# Shaping a minibinder against a UPF0033 domain

Target, a UPF0033 domain-containing protein from Sphingomonadaceae: MVSGVVRIDARGMRCPWPAVRLAKALRGGATSVTVIADDPQAPTELASVATAANAKMEIVLDEVYPTFVVTLR

Starting binder, a helical design of 73 residues: DAMIEAFERQAKSGSREGLVAAVILVDIAIEEGDKELLERAKRLAEEFLKRSKDEELKRRAREAVEELLKEAQ

Backbone model:
Amino acid sequence: MVSGVVRIDARGMRCPWPAVRLAKALRGGATSVTVIADDPQAPTELASVATAANAKMEIVLDEVYPTFVVTLR
Amino acid sequence: DAMIEAFERQAKSGSREGLVAAVILVDIAIEEGDKELLERAKRLAEEFLKRSKDEELKRRAREAVEELLKEAQ
């Protein structure tokens, strides 16, 4: 049912909420999730979720806000 | 379920990411109605909270678990 690309605006969210949201989206069937997050801990926490899901995480350069794309392999 | 197994491994590692993984497992357990997983996830989080020196992370993890449990009404 749920599939495809999901965007999560996690700006203003602090640990552990960006990671919780990412995990929920991946578990719900999303194959690519774009997360916008400004918590300094988000890169580390999002990366660990990507690892648990056997997914690739890329940091999007040239964005105004820190943006991460997590894609299932 | 490979994702749950991966989060459990992270939660047992004792790292900062481990506490986040435990919170995510609570969310998964509630969503799926898995009472055994829920008890395991709560135990993992509690053990980390007793040992961690990061008071900010501990506070955020406690709040997240409480919020998730409240929403499971």

The site on the target spans two helical stretches and a loop. One stretch carries W17, A19, V20, A23, K24, L26 and R27, the other carries Q41, T44, E45, S48, V49, T51, A52 and A53, and the loop contributes R14, C15 and P16. The binder approaches mainly with helices 1, 2 and 4.

All structures and binding effects described here are computed, and none has been measured. Each candidate is made from the running best and compared with it, and every change is to the binder.

## The charged edges

The first candidate, D27E in helix 2, is predicted to leave binding about the same. The aspartate forms a salt bridge with target K24, whereas the longer glutamate rests against target V20 and K24 without that bridge. Binder M3 also loses touch with target A23. The new packing may offset these losses, and the starting design remains the running best.

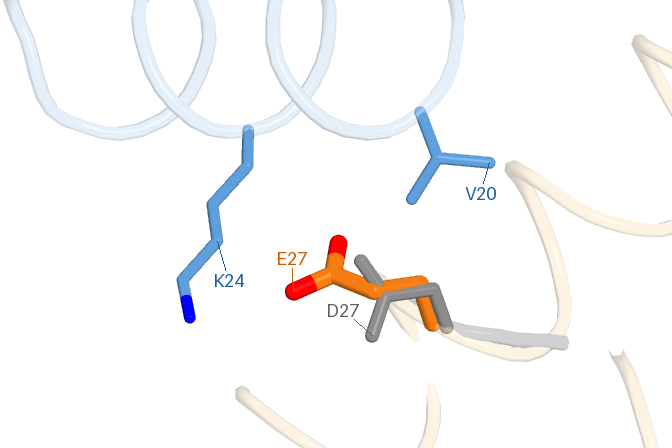
D27E near target V20 and K24, with the old side chain in gray, the new one in orange and target residues in blue. Here and below, any dashes link polar atoms that lie close in one sampled model; some don't hold up in repeat predictions, and the text doesn't count them.

Together, R16T, R60E and L68R are predicted to weaken binding greatly. In the running best, binder R16 lies against target Q41, R60 against target R14 and C15, and L68 against target W17. An acid at position 60 might seem a better neighbor for the positive target R14, but this candidate has no reliable bound arrangement. There are no new contacts to interpret, and the changes are dropped.

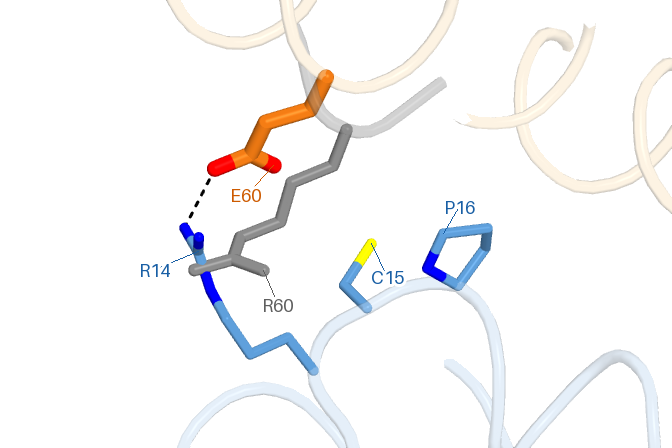
R60E shown with target R14, C15 and P16.

For F7V, Q10L and R60Y, the predicted effect is strongly negative. In helix 1, the ring of F7 covers target A23, V49 and A52, while the smaller valine makes no lasting contact. L10 still meets target S48 but cannot form the glutamine's hydrogen bond to its backbone. Y60 keeps the packing on target R14 and C15 without the like charge. Uncovering the nonpolar patch beneath F7 is a plausible cause, though no change is isolated. None is kept.

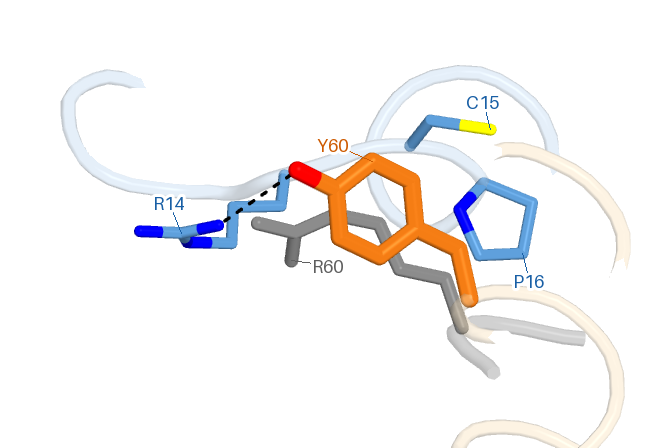
R60Y beside target R14, C15 and P16.

## Around the target's P16 and the second helical stretch

L19M, in helix 2, is predicted to strengthen binding. The leucine has no steady contact with the target, but the methionine reaches target P16. Binder R16 gains packing on target E45, while binder V20 loses target P16 and M3 loses target A23. An unbranched, flexible side chain may fit the proline ring more easily than leucine does. This candidate becomes the running best.

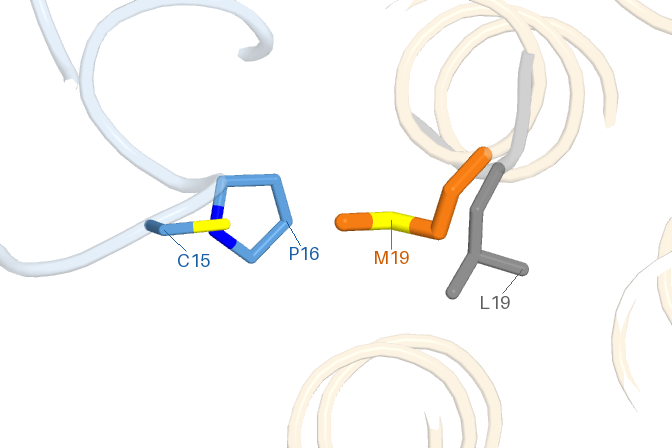
L19M with target C15 and P16.

Combining Q10M, E31D and K35R has essentially no predicted effect. M10 packs on target S48 but gives up the backbone hydrogen bond, which suggests that this bond is dispensable. At position 31 in helix 2, the shorter acid keeps the salt bridge to target K24. Position 35, in helix 3, makes no steady target contact with either basic residue. The running best stands.

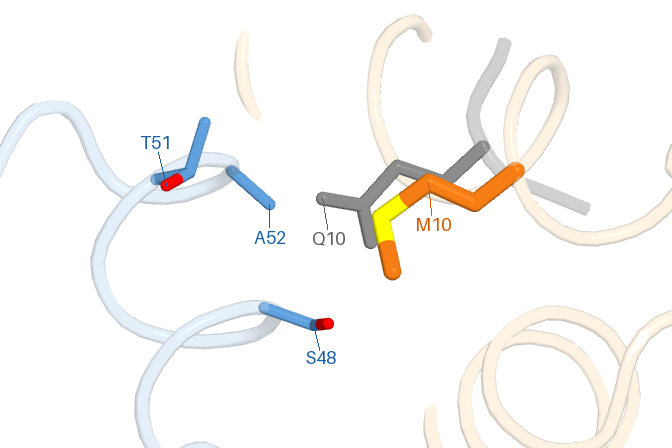
Q10M alongside target S48, T51 and A52.

The predicted effect of V20F, in helix 2, is large and negative. The binder's valine packs on target E45, and the phenylalanine keeps that contact while also reaching target C15. However, binder R16 loses its packing on target Q41 and E45 and its salt bridge with E45. The ring probably takes up room that this arrangement needs, and the valine stays.

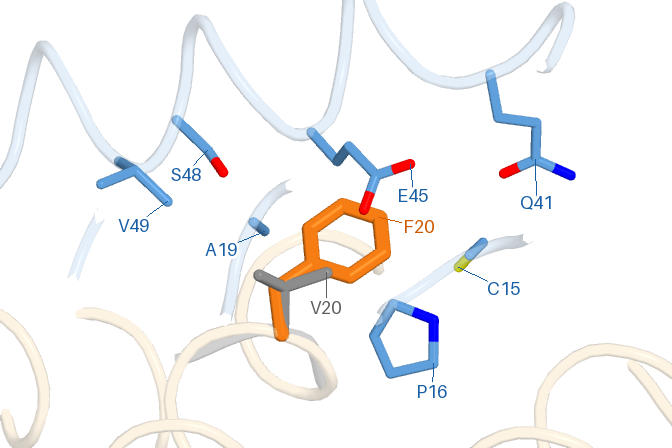
V20F among target C15, P16, A19, Q41, E45, S48 and V49.

With I4V in helix 1, predicted binding hardly moves. The isoleucine lies against target R27, which the shorter valine only grazes. Binder M3 also loses that arginine, binder R16 loses a hydrogen bond to target Q41, and binder V20 regains target P16. Close packing from position 4 seems to matter little by itself. The change is not adopted.

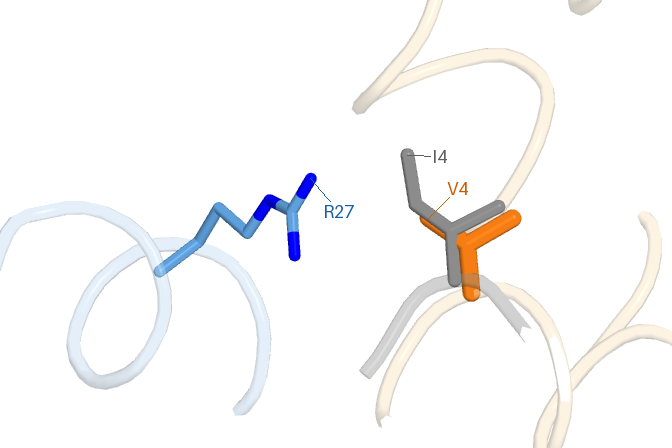
I4V next to target R27.

A candidate carrying V23L, D27E and A64W is predicted to weaken binding sharply. Binder L23 packs on target P16 as the valine does, and E27 this time keeps the salt bridge to target K24. In helix 4, A64 sits against target P16 and W17, whereas the tryptophan meets C15 and P16 instead. Binder R16 loses its hydrogen bond to target Q41 and its packing on Q41 and E45. Since D27E alone has little effect on the starting design, added bulk at 23 or 64 is the likelier cause, but the two cannot be separated. All three changes are discarded.

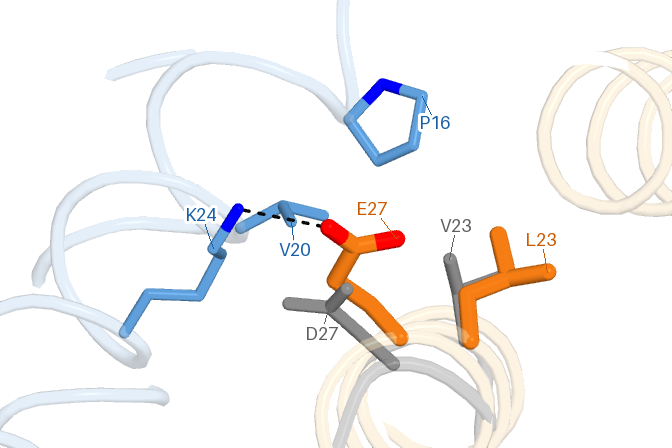
D27E and V23L with target P16, V20 and K24.

V20R is predicted to weaken binding by a wide margin. Where the binder's valine simply packs on target E45, the arginine adds a salt bridge to it, a hydrogen bond to target S48 and packing on target A19. Meanwhile, binder R16 loses its own bridge to target E45, binder E17 loses target S48, and binder R60 loses its packing on target R14. As with phenylalanine, a large side chain here appears to displace existing interactions, so extra contacts need not mean a better fit. The running best is unchanged.

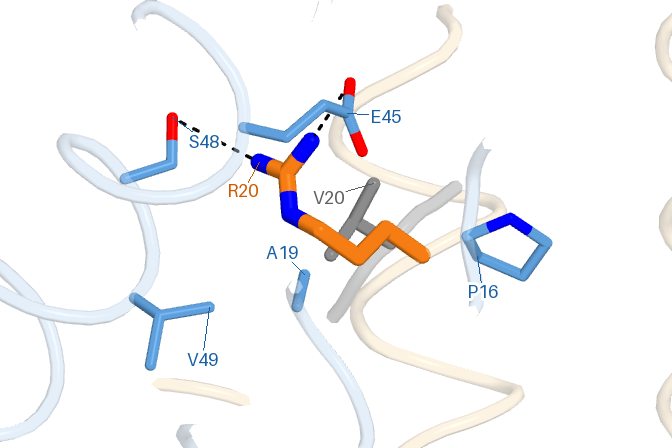
V20R among target P16, A19, E45, S48 and V49.

For L57Y in helix 4, the predicted effect is strongly negative. The leucine only brushes target C15, while the tyrosine extends to hydrogen-bond with target E45. Binder R16 again loses its salt bridge to that glutamate, along with its packing on target Q41 and E45. The new hydrogen bond seems a poor exchange for the arginine's contacts, and the leucine is retained.

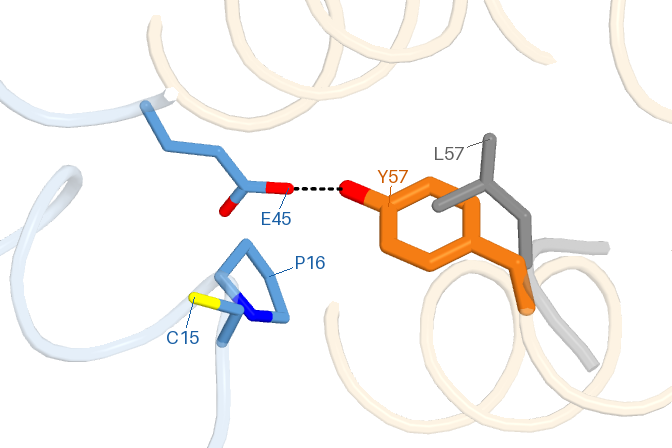
L57Y with target C15, P16 and E45.

## The nonpolar center and its borders

I24T, in helix 2, is predicted to be roughly neutral. The isoleucine covers target A19, V20 and A23, and the smaller, more polar threonine touches only A23. Binder F7 also picks up target A23, perhaps making up some of the difference, while binder E67 loses target W17. The running best keeps its isoleucine.

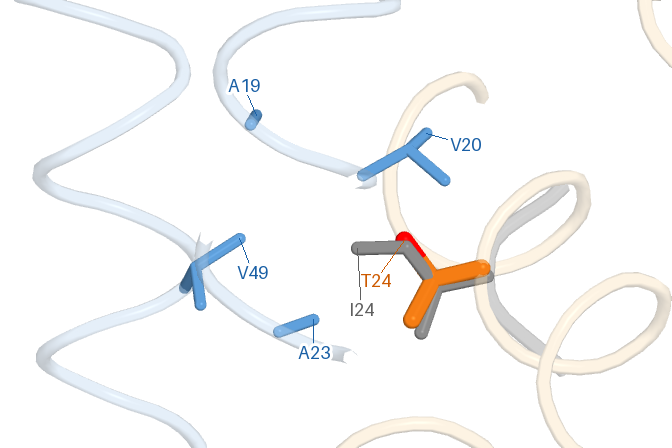
I24T facing target A19, V20, A23 and V49.

M3S, F7Y and I24M together are predicted to weaken binding. In helix 1, M3 packs on target L26, R27 and A53, and serine trades all of this for a hydrogen bond to the backbone of target A52. Y7 keeps target A52 but loses V49, while M24 retains the isoleucine's contacts. Target R27 gains salt bridges from binder D27 and E31 but loses binder D1 and I4. Reduced nonpolar coverage by helix 1 may explain the result, though the changes are not tested separately. They are not carried forward.

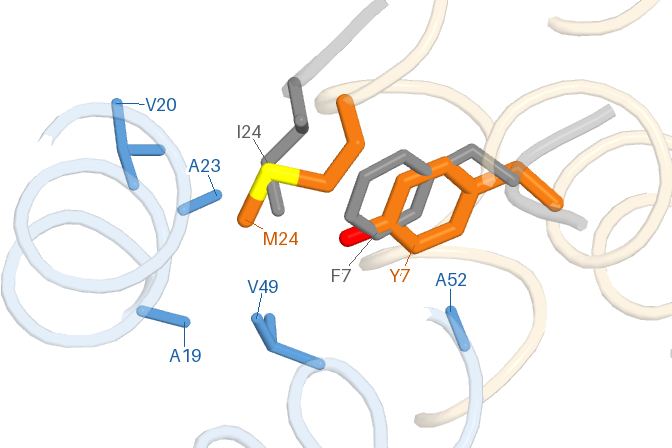
I24M and F7Y with target A19, V20, A23, V49 and A52.

The predicted effect of I28M, R60K and A61L is positive. In helix 2, M28 packs on target R27 just as the isoleucine does. K60 remains near the like charge of target R14 but no longer packs against it, and it adds a hydrogen bond to the backbone of target C15. Position 61, in helix 4, has no steady target contact before or after, so any contribution is presumably within the binder. Binder E67 loses target W17. The lysine's hydrogen bond is the most visible gain, but the credit belongs to the group, which joins L19M in the new running best.

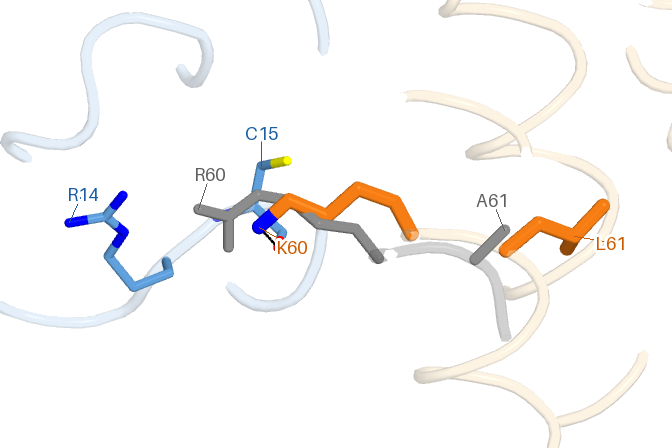
R60K and A61L near target R14 and C15.

L68R, in helix 4, leaves predicted binding about level. The leucine's packing on target W17 disappears, and the arginine sits near the like charge of target K24. Elsewhere, binder V23 gains target W17, and binder F7 and M28 gain target A23, which may compensate. This suggests that L68R alone does not account for the earlier result with R16T and R60E. The leucine stays.

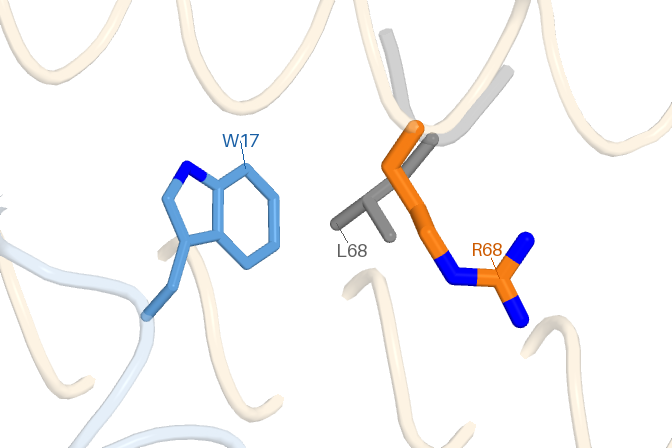
L68R beside target W17.

The combination of I4F, I24Q and L68V is predicted to weaken binding severely. F4 lacks the isoleucine's contact with target R27. Q24 keeps target V20 and hydrogen-bonds to the backbone of target A19, but loses target A23. V68 still packs on target W17. Binder M19 also loses target P16, and binder D27 loses target V20. A long polar side chain on the nonpolar center or a ring at position 4 could be shifting the fit, but neither is isolated. The running best stands.

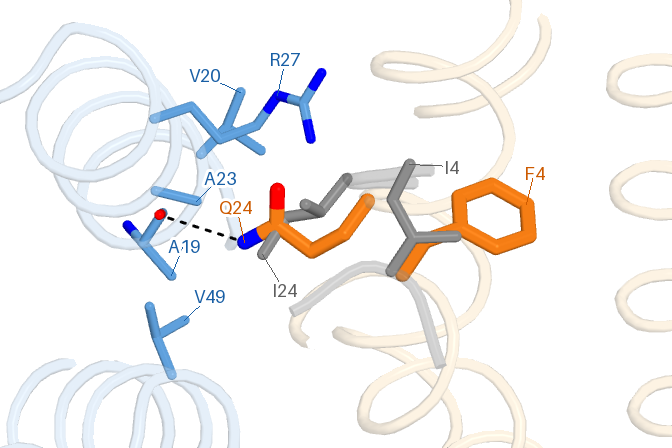
I24Q and I4F with target A19, V20, A23, R27 and V49.

E17P, early in helix 2, makes little predicted difference. The binder's glutamate packs on target S48, and the proline does too. Proline is often tolerated near the start of a helix, and the acid's charge appears unnecessary here. The change is not kept.

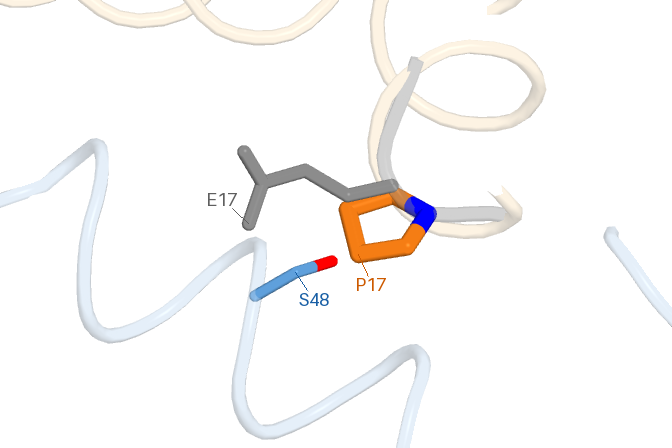
E17P against target S48.

With I24V, the predicted effect is negligible. The valine holds the same contacts with target V20 and A23 as the isoleucine, and binder V23 gains a contact with target V20. A slightly smaller branched side chain apparently serves equally well, and the running best is unchanged.

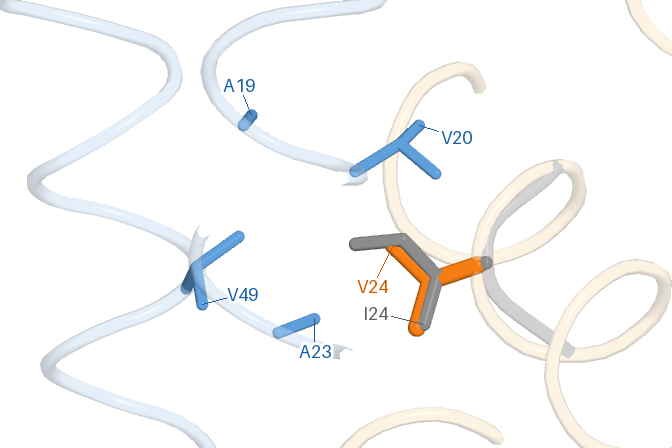
I24V facing target A19, V20, A23 and V49.

## The whole interface

The best design overall carries L19M, I28M, R60K and A61L. It is predicted to bind far more strongly than the starting design, and its interface is modelled with confidence.

Final binder: DAMIEAFERQAKSGSREGMVAAVILVDMAIEEGDKELLERAKRLAEEFLKRSKDEELKRKLREAVEELLKEAQ

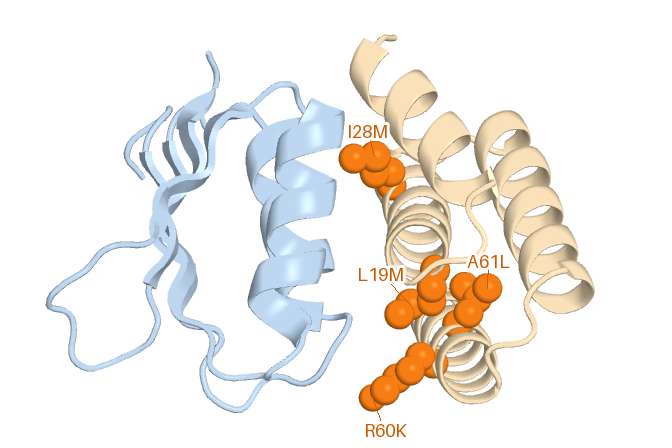
The final complex, with the target in pale blue, the binder in pale orange and the side chains that differ from the start as orange spheres.

The predictions favor nonpolar coverage of the target's center. Binder M3 lies on target L26 and R27, binder F7 on target V49 and A52, and binder I24 on target V20 and A23. Position 24 accepts valine or threonine, while candidates that alter F7 fare worse, always in company with other changes. At target P16, methionine is favored over leucine at binder position 19, with binder V23 and A64 packing on the same proline.

Among polar contacts, the predictions favor leaving binder R16 free to engage target Q41 and E45, since several of the largest predicted losses coincide with disturbing it. Acids at binder positions 1, 27, 31 and 32 complement target K24 and R27. Lysine at binder position 60 reaches the backbone of target C15 and is favored as a set with M28 and L61. Binder positions 4, 10, 17 and 68 each tolerate at least one substitution.

The clearest thing to avoid is added bulk near target E45. The predictions favor a compact valine at binder position 20 and leucine at 57, even when larger side chains offer new hydrogen bonds or salt bridges.